Client: How does a nanobody grip a patch of aromatic rings, prolines and lysines, where it must cover nonpolar surface yet satisfy exposed polar groups? My target is a KTSC domain-containing protein.

Target sequence: MSETTAPRIRLDDVESSQIHSIGHDPATSTLAIRFTKGYGAKRGPGSLYHYSNFSPAEFEAFKAADSLGKHFGQYIKPFPAKYPYHKVAEEQQAA

Starting nanobody: QVQLVETGGGLVQPGGSLRLSCTASGFTDTNFPMNWVRQAPGKGLEWLSGISGNGKITYYVDSVKGRFTISRDNAKNTLYLQMNSLQPDDTAVYFCARVGDDPDNPEGSFAYWGQGTQVTVSS

Consultant: Numbering each chain sequentially, the binder's CDR1, CDR2 and framework W47 lie along the target stretch from Q74 to K82. CDR3 meets that stretch too, and reaches target F35, Y49, Y51 and Y85. All structures and outcomes here are computed predictions, not measurements.

Client: The first trial swaps in V99Y and G100W, both in CDR3. What happens?

Consultant: The pair is predicted to impair binding. Binder V99 rests against target K77, P78 and P80, while the G100 backbone hydrogen-bonds to K77. The variant cannot be placed reliably, perhaps because the large rings lack room.

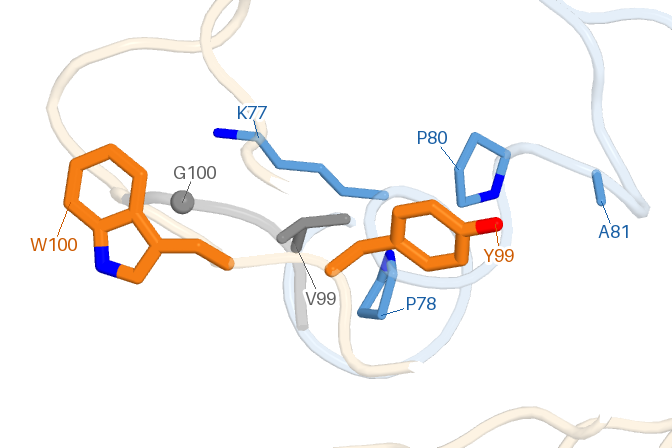
V99Y and G100W near target K77, P78 and P80, with old side chains gray, new ones orange and target residues blue. Dashes in these pictures mark polar contacts in a single prediction; the text counts only contacts that most of the models share.

Client: What about N105G and E107A, further along CDR3?

Consultant: Together they are predicted to be harmless, without benefit, so the start remains the running best. Binder G105 gains a backbone hydrogen bond to target K77 as G100 loses its own. A107 still touches target Y85 but gives up Y49 and Y51. Gains elsewhere, including binder Y59 bonding to the target Y75 backbone, may offset those losses.

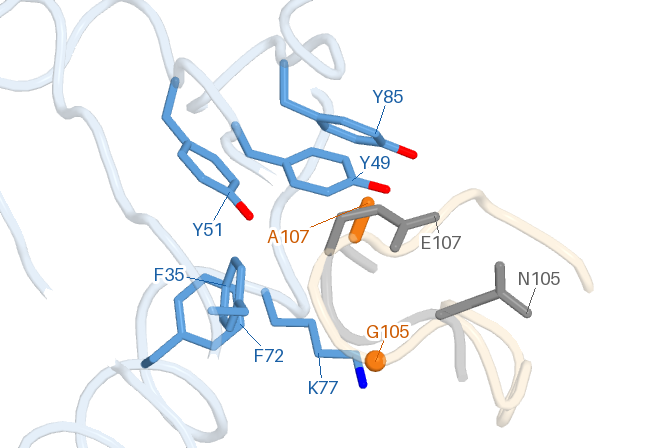
N105G and E107A with target Y49, Y51, K77 and Y85.

Client: And G50A in CDR2 with V99I in CDR3?

Consultant: That is a poorer predicted binder, with no dependable placement. Binder G50 only grazes target F79, and V99 sits against K77, P78 and P80. Each swap adds just one carbon, suggesting tight space at one position or both.

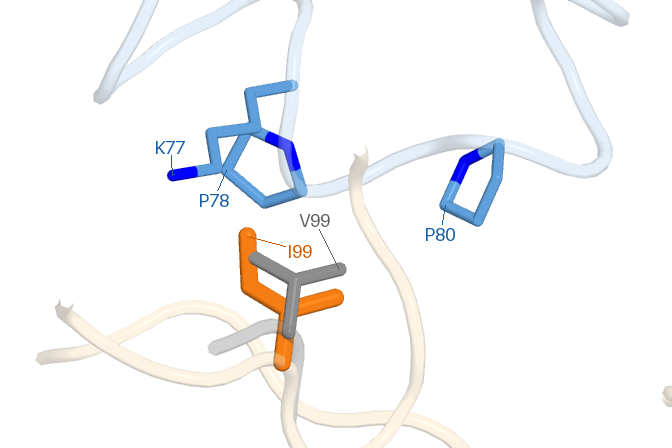
V99I beside target K77, P78 and P80.

Client: How does N105G fare with S109T, also in CDR3?

Consultant: This pair is predicted to improve binding and becomes the running best. Binder N105 only skims target K77, whereas G105 bonds to it through the backbone, as does D102 in place of G100. Binder N35 gains contact with target F79, and Y59 bonds to the Y75 backbone. Position 109 stays marginal against target Y85. Glycine may let the loop settle around the lysine, though neither swap is isolated.

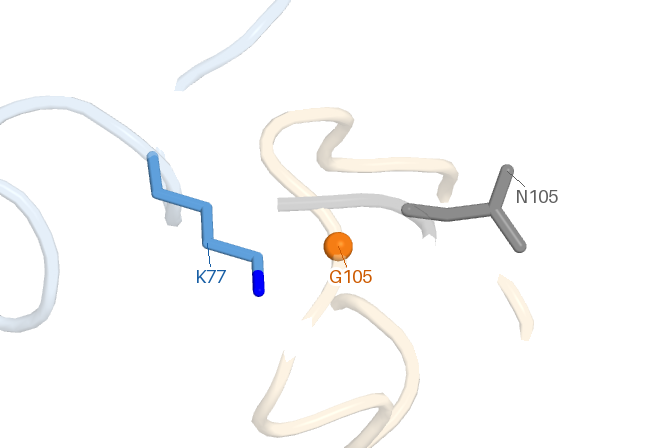
N105G beside target K77.

Client: What do E107F and F110V do in CDR3?

Consultant: They are expected to reduce affinity sharply. In the running best, binder E107 hydrogen-bonds to target Y49 and lies against Y49 and Y85, while F110 covers P80. No trustworthy complex emerges, but phenylalanine cannot make glutamate's side-chain bonds, and valine offers the proline less surface.

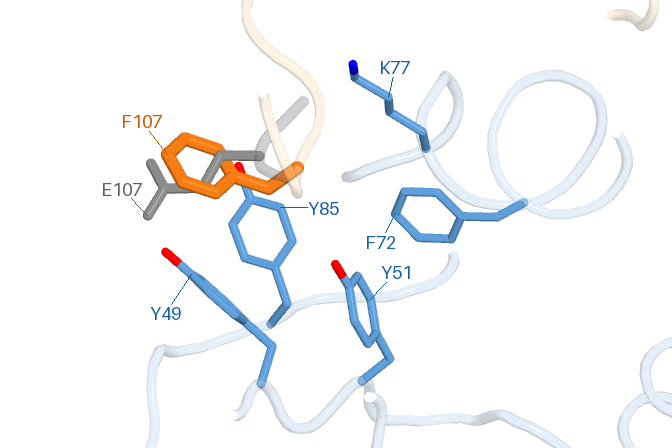
E107F among target Y49, Y51, F72 and Y85.

Client: And N35Y in CDR1 with Y59S in CDR2?

Consultant: These are predicted to be very harmful. Binder N35 and Y59 bond to the target backbone at P78 and Y75 respectively, and both touch F79. The variant's placement is uncertain; tyrosine may crowd position 35, and serine probably falls short at 59.

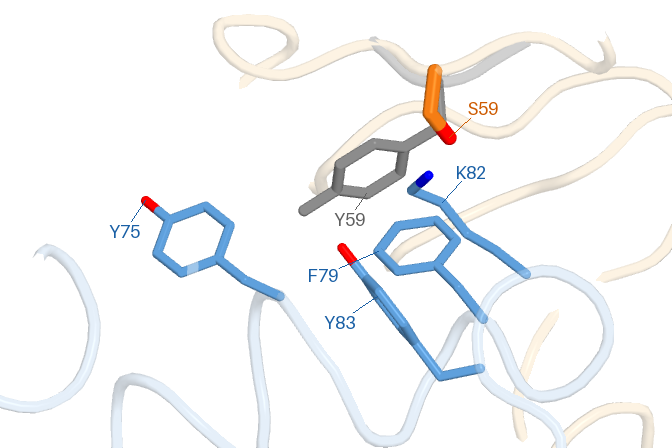
Y59S, laid onto the earlier design's pose, with target Y75, F79 and K82.

Client: What about G105S alone in CDR3?

Consultant: It is predicted to be helpful and joins the running best. Serine keeps the backbone bond to target K77, while binder P106 gains contact with target F72 and loses a backbone bond to Y51. Being less flexible than glycine, serine may steady the loop.

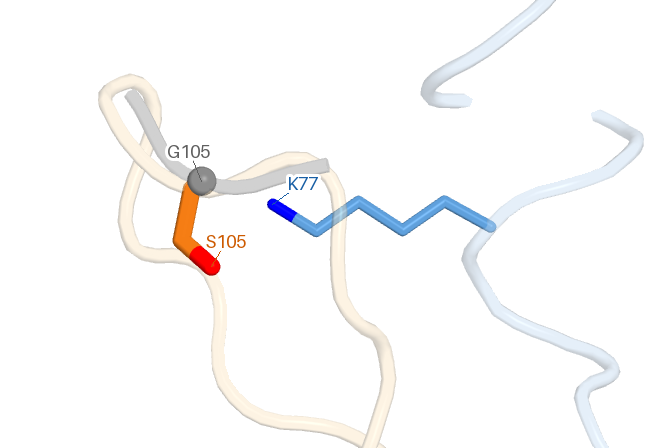
G105S beside target K77.

Client: Next come I51Y in CDR2 and G108F in CDR3.

Consultant: They give a much poorer predicted binder that finds no convincing position. Binder I51 hardly meets target F79, but G108 bonds through its backbone to Y85. A ring could obstruct that close approach, although I51Y may also contribute.

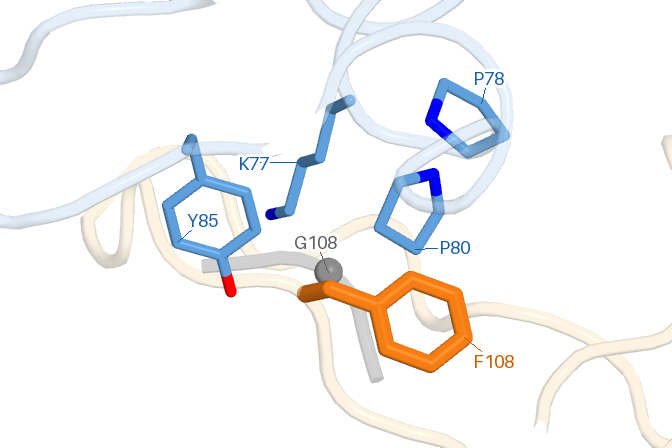
G108F with target K77, P78, P80 and Y85.

Client: How about S105D and E107A in CDR3?

Consultant: They are predicted to impair binding greatly. Binder positions 105 and 102 lose their backbone bonds to target K77, despite aspartate's complementary charge. A107 touches target Y49 and Y85 but drops the Y49 bond. New bonds, from its backbone to Y51 and from binder T109 to Y85, apparently fail to compensate. Since E107A is tolerated alongside N105G, the aspartate or the combination seems the likelier cause.

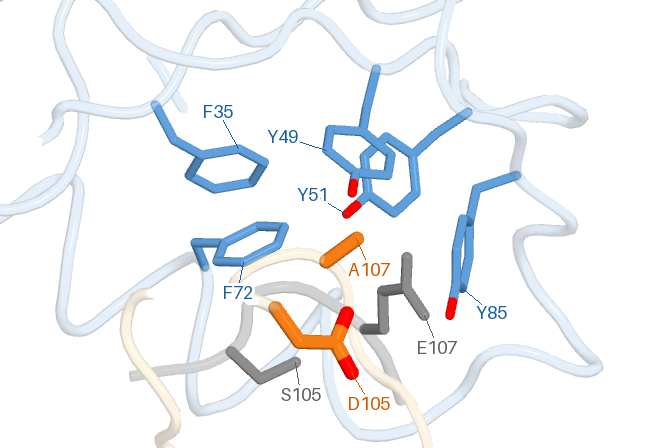
S105D and E107A with target F35, Y49, Y51 and Y85.

Client: And G108Y by itself in CDR3?

Consultant: It is expected to reduce affinity severely, and no reliable complex results. Here position 108 alone is responsible. Having no side chain probably lets glycine bring its backbone close enough to bond with target Y85.

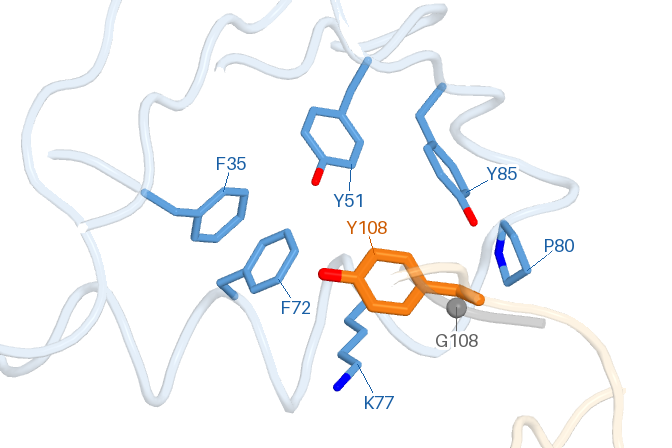
G108Y among target Y51, K77, P80 and Y85.

Client: What follows from S105V with E107D in the same loop?

Consultant: The pair is predicted to be highly harmful. Binder S105 and E107 bond to target K77 and Y49 respectively; their replacements' contacts are unresolved. Branched valine may distort the loop, and aspartate keeps glutamate's charge with less reach.

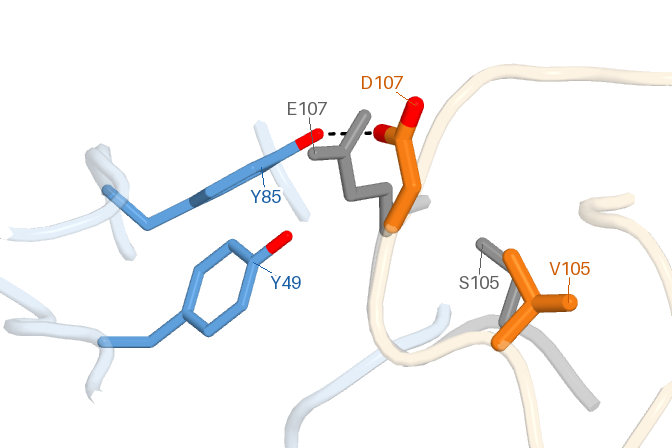
S105V and E107D with target Y49 and Y85.

Client: And I57V in CDR2 with G100E in CDR3?

Consultant: These are expected to enhance affinity, and both enter the running best. Binder V57 leans on target Y75 just as isoleucine does. G100 only brushes target K77, and E100 has no lasting target contact. The contacts do not explain this gain or show which swap supplies it.

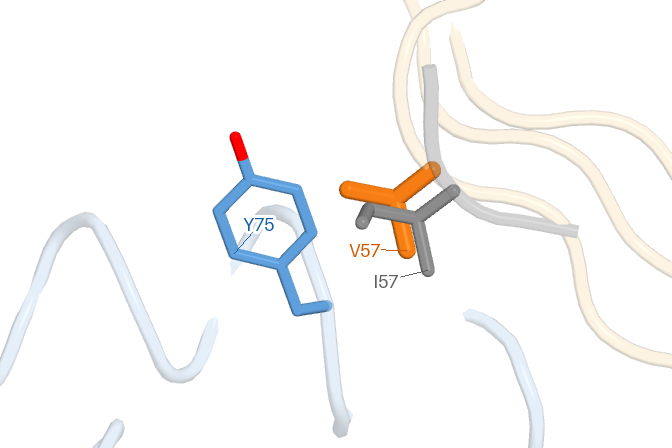
I57V beside target Y75.

Client: What about V57L in CDR2 with P106F in CDR3?

Consultant: The result is a far poorer predicted binder. L57 retains target Y75, but where P106 nestles among target F35, Y49 and F72, F106 keeps only F35. Binder N35 also loses target F79. Compact, rigid proline probably fits this aromatic cluster better, though leucine may share the blame.

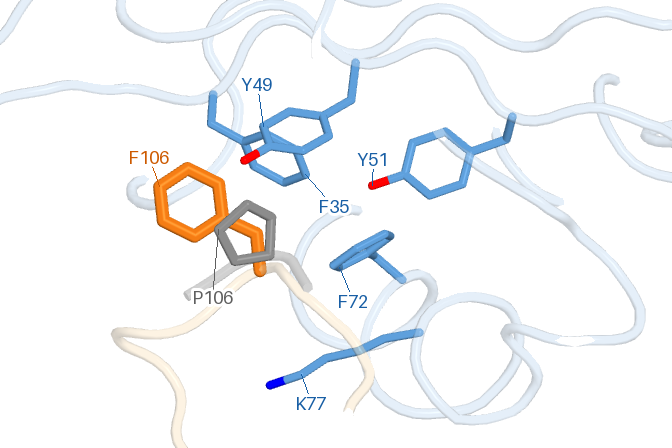
P106F among target F35, Y49 and F72.

Client: How does N35Y in CDR1 fare with Y59V in CDR2?

Consultant: The combination is predicted to impair binding severely, leaving no credible placement. The original residues' bonds to the target backbone are again at stake, and valine lacks the ring that binder Y59 lays against target F79 and K82. Both trials at these positions include N35Y, so the cost of replacing Y59 alone is unknown.

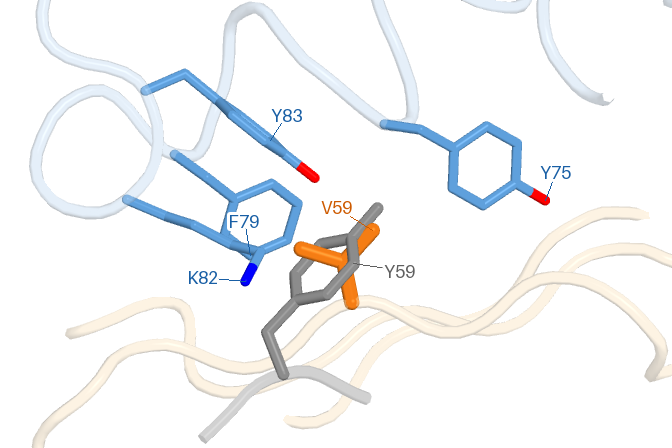
Y59V with target Y75, F79 and K82.

Client: And V57Y in CDR2 with E107D in CDR3?

Consultant: They are expected to reduce affinity considerably. Binder Y57 still meets target Y75, but Y59 loses its bond to that residue's backbone. D107 loses the bond to target Y49 and only skims Y49, K77 and Y85, suggesting that aspartate is too short.

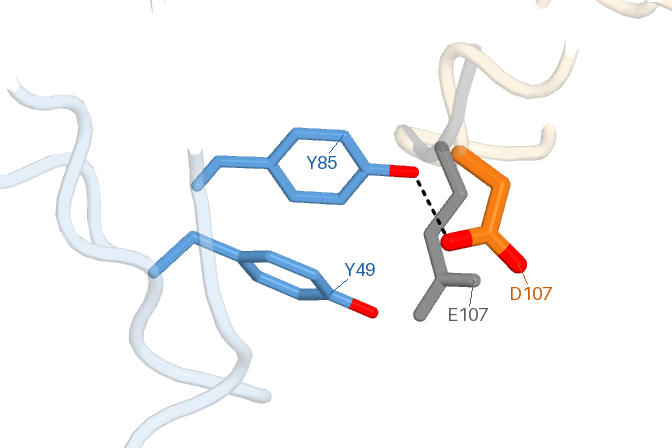
E107D beside target Y49 and Y85.

Client: What do P106S and E107R do in CDR3?

Consultant: They are predicted to be strongly harmful, with no settled binding geometry. Serine removes the proline ring that meets target F35, Y49 and F72. Arginine replaces the acceptor bonded to Y49 with a longer, positive group that target K77 may repel.

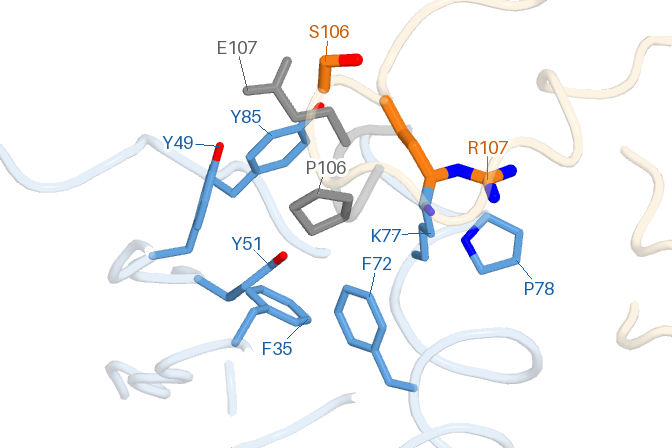
P106S and E107R with target F35, Y49, F72, K77 and Y85.

Client: Which design is best overall?

Consultant: The one carrying I57V, G100E, N105S and S109T. It is a far better predicted binder than the start, with moderate confidence in its modelled interface.

Final sequence: QVQLVETGGGLVQPGGSLRLSCTASGFTDTNFPMNWVRQAPGKGLEWLSGISGNGKVTYYVDSVKGRFTISRDNAKNTLYLQMNSLQPDDTAVYFCARVEDDPDSPEGTFAYWGQGTQVTVSS

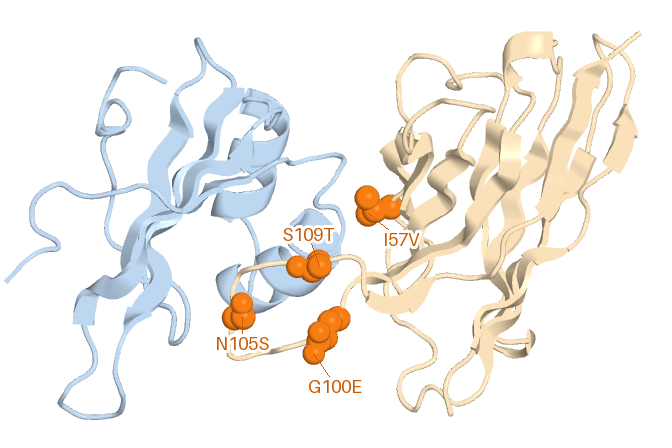
The whole final complex, with the target pale blue, the binder pale orange and side chains that differ from the start as orange spheres.

Client: So what does this target want from a binder?

Consultant: The predictions favor a closely fitted CDR3 that offers backbone hydrogen bonds: from D102 and a small residue at 105, preferably serine, to target K77, and from G108 to target Y85. They favor compact P106 in the aromatic cluster and E107 reaching target Y49, although alanine at 107 is tolerated in one pairing.

Elsewhere they favor keeping the binder's polar N35 and aromatic Y59 against the target backbone and F79, modestly sized V57 on target Y75, and nonpolar V99 and F110 over the target's prolines. Binder P33, W47 and S52 add contacts but are untested.

The clearest thing to avoid is an aromatic ring at 108. Paired swaps also argue, less directly, against extra bulk at 35, 99 or 106, aspartate or valine at 105, and aspartate, phenylalanine or arginine at 107. Although the site is rich in aromatics, every trial that introduces a new aromatic residue is predicted to impair binding.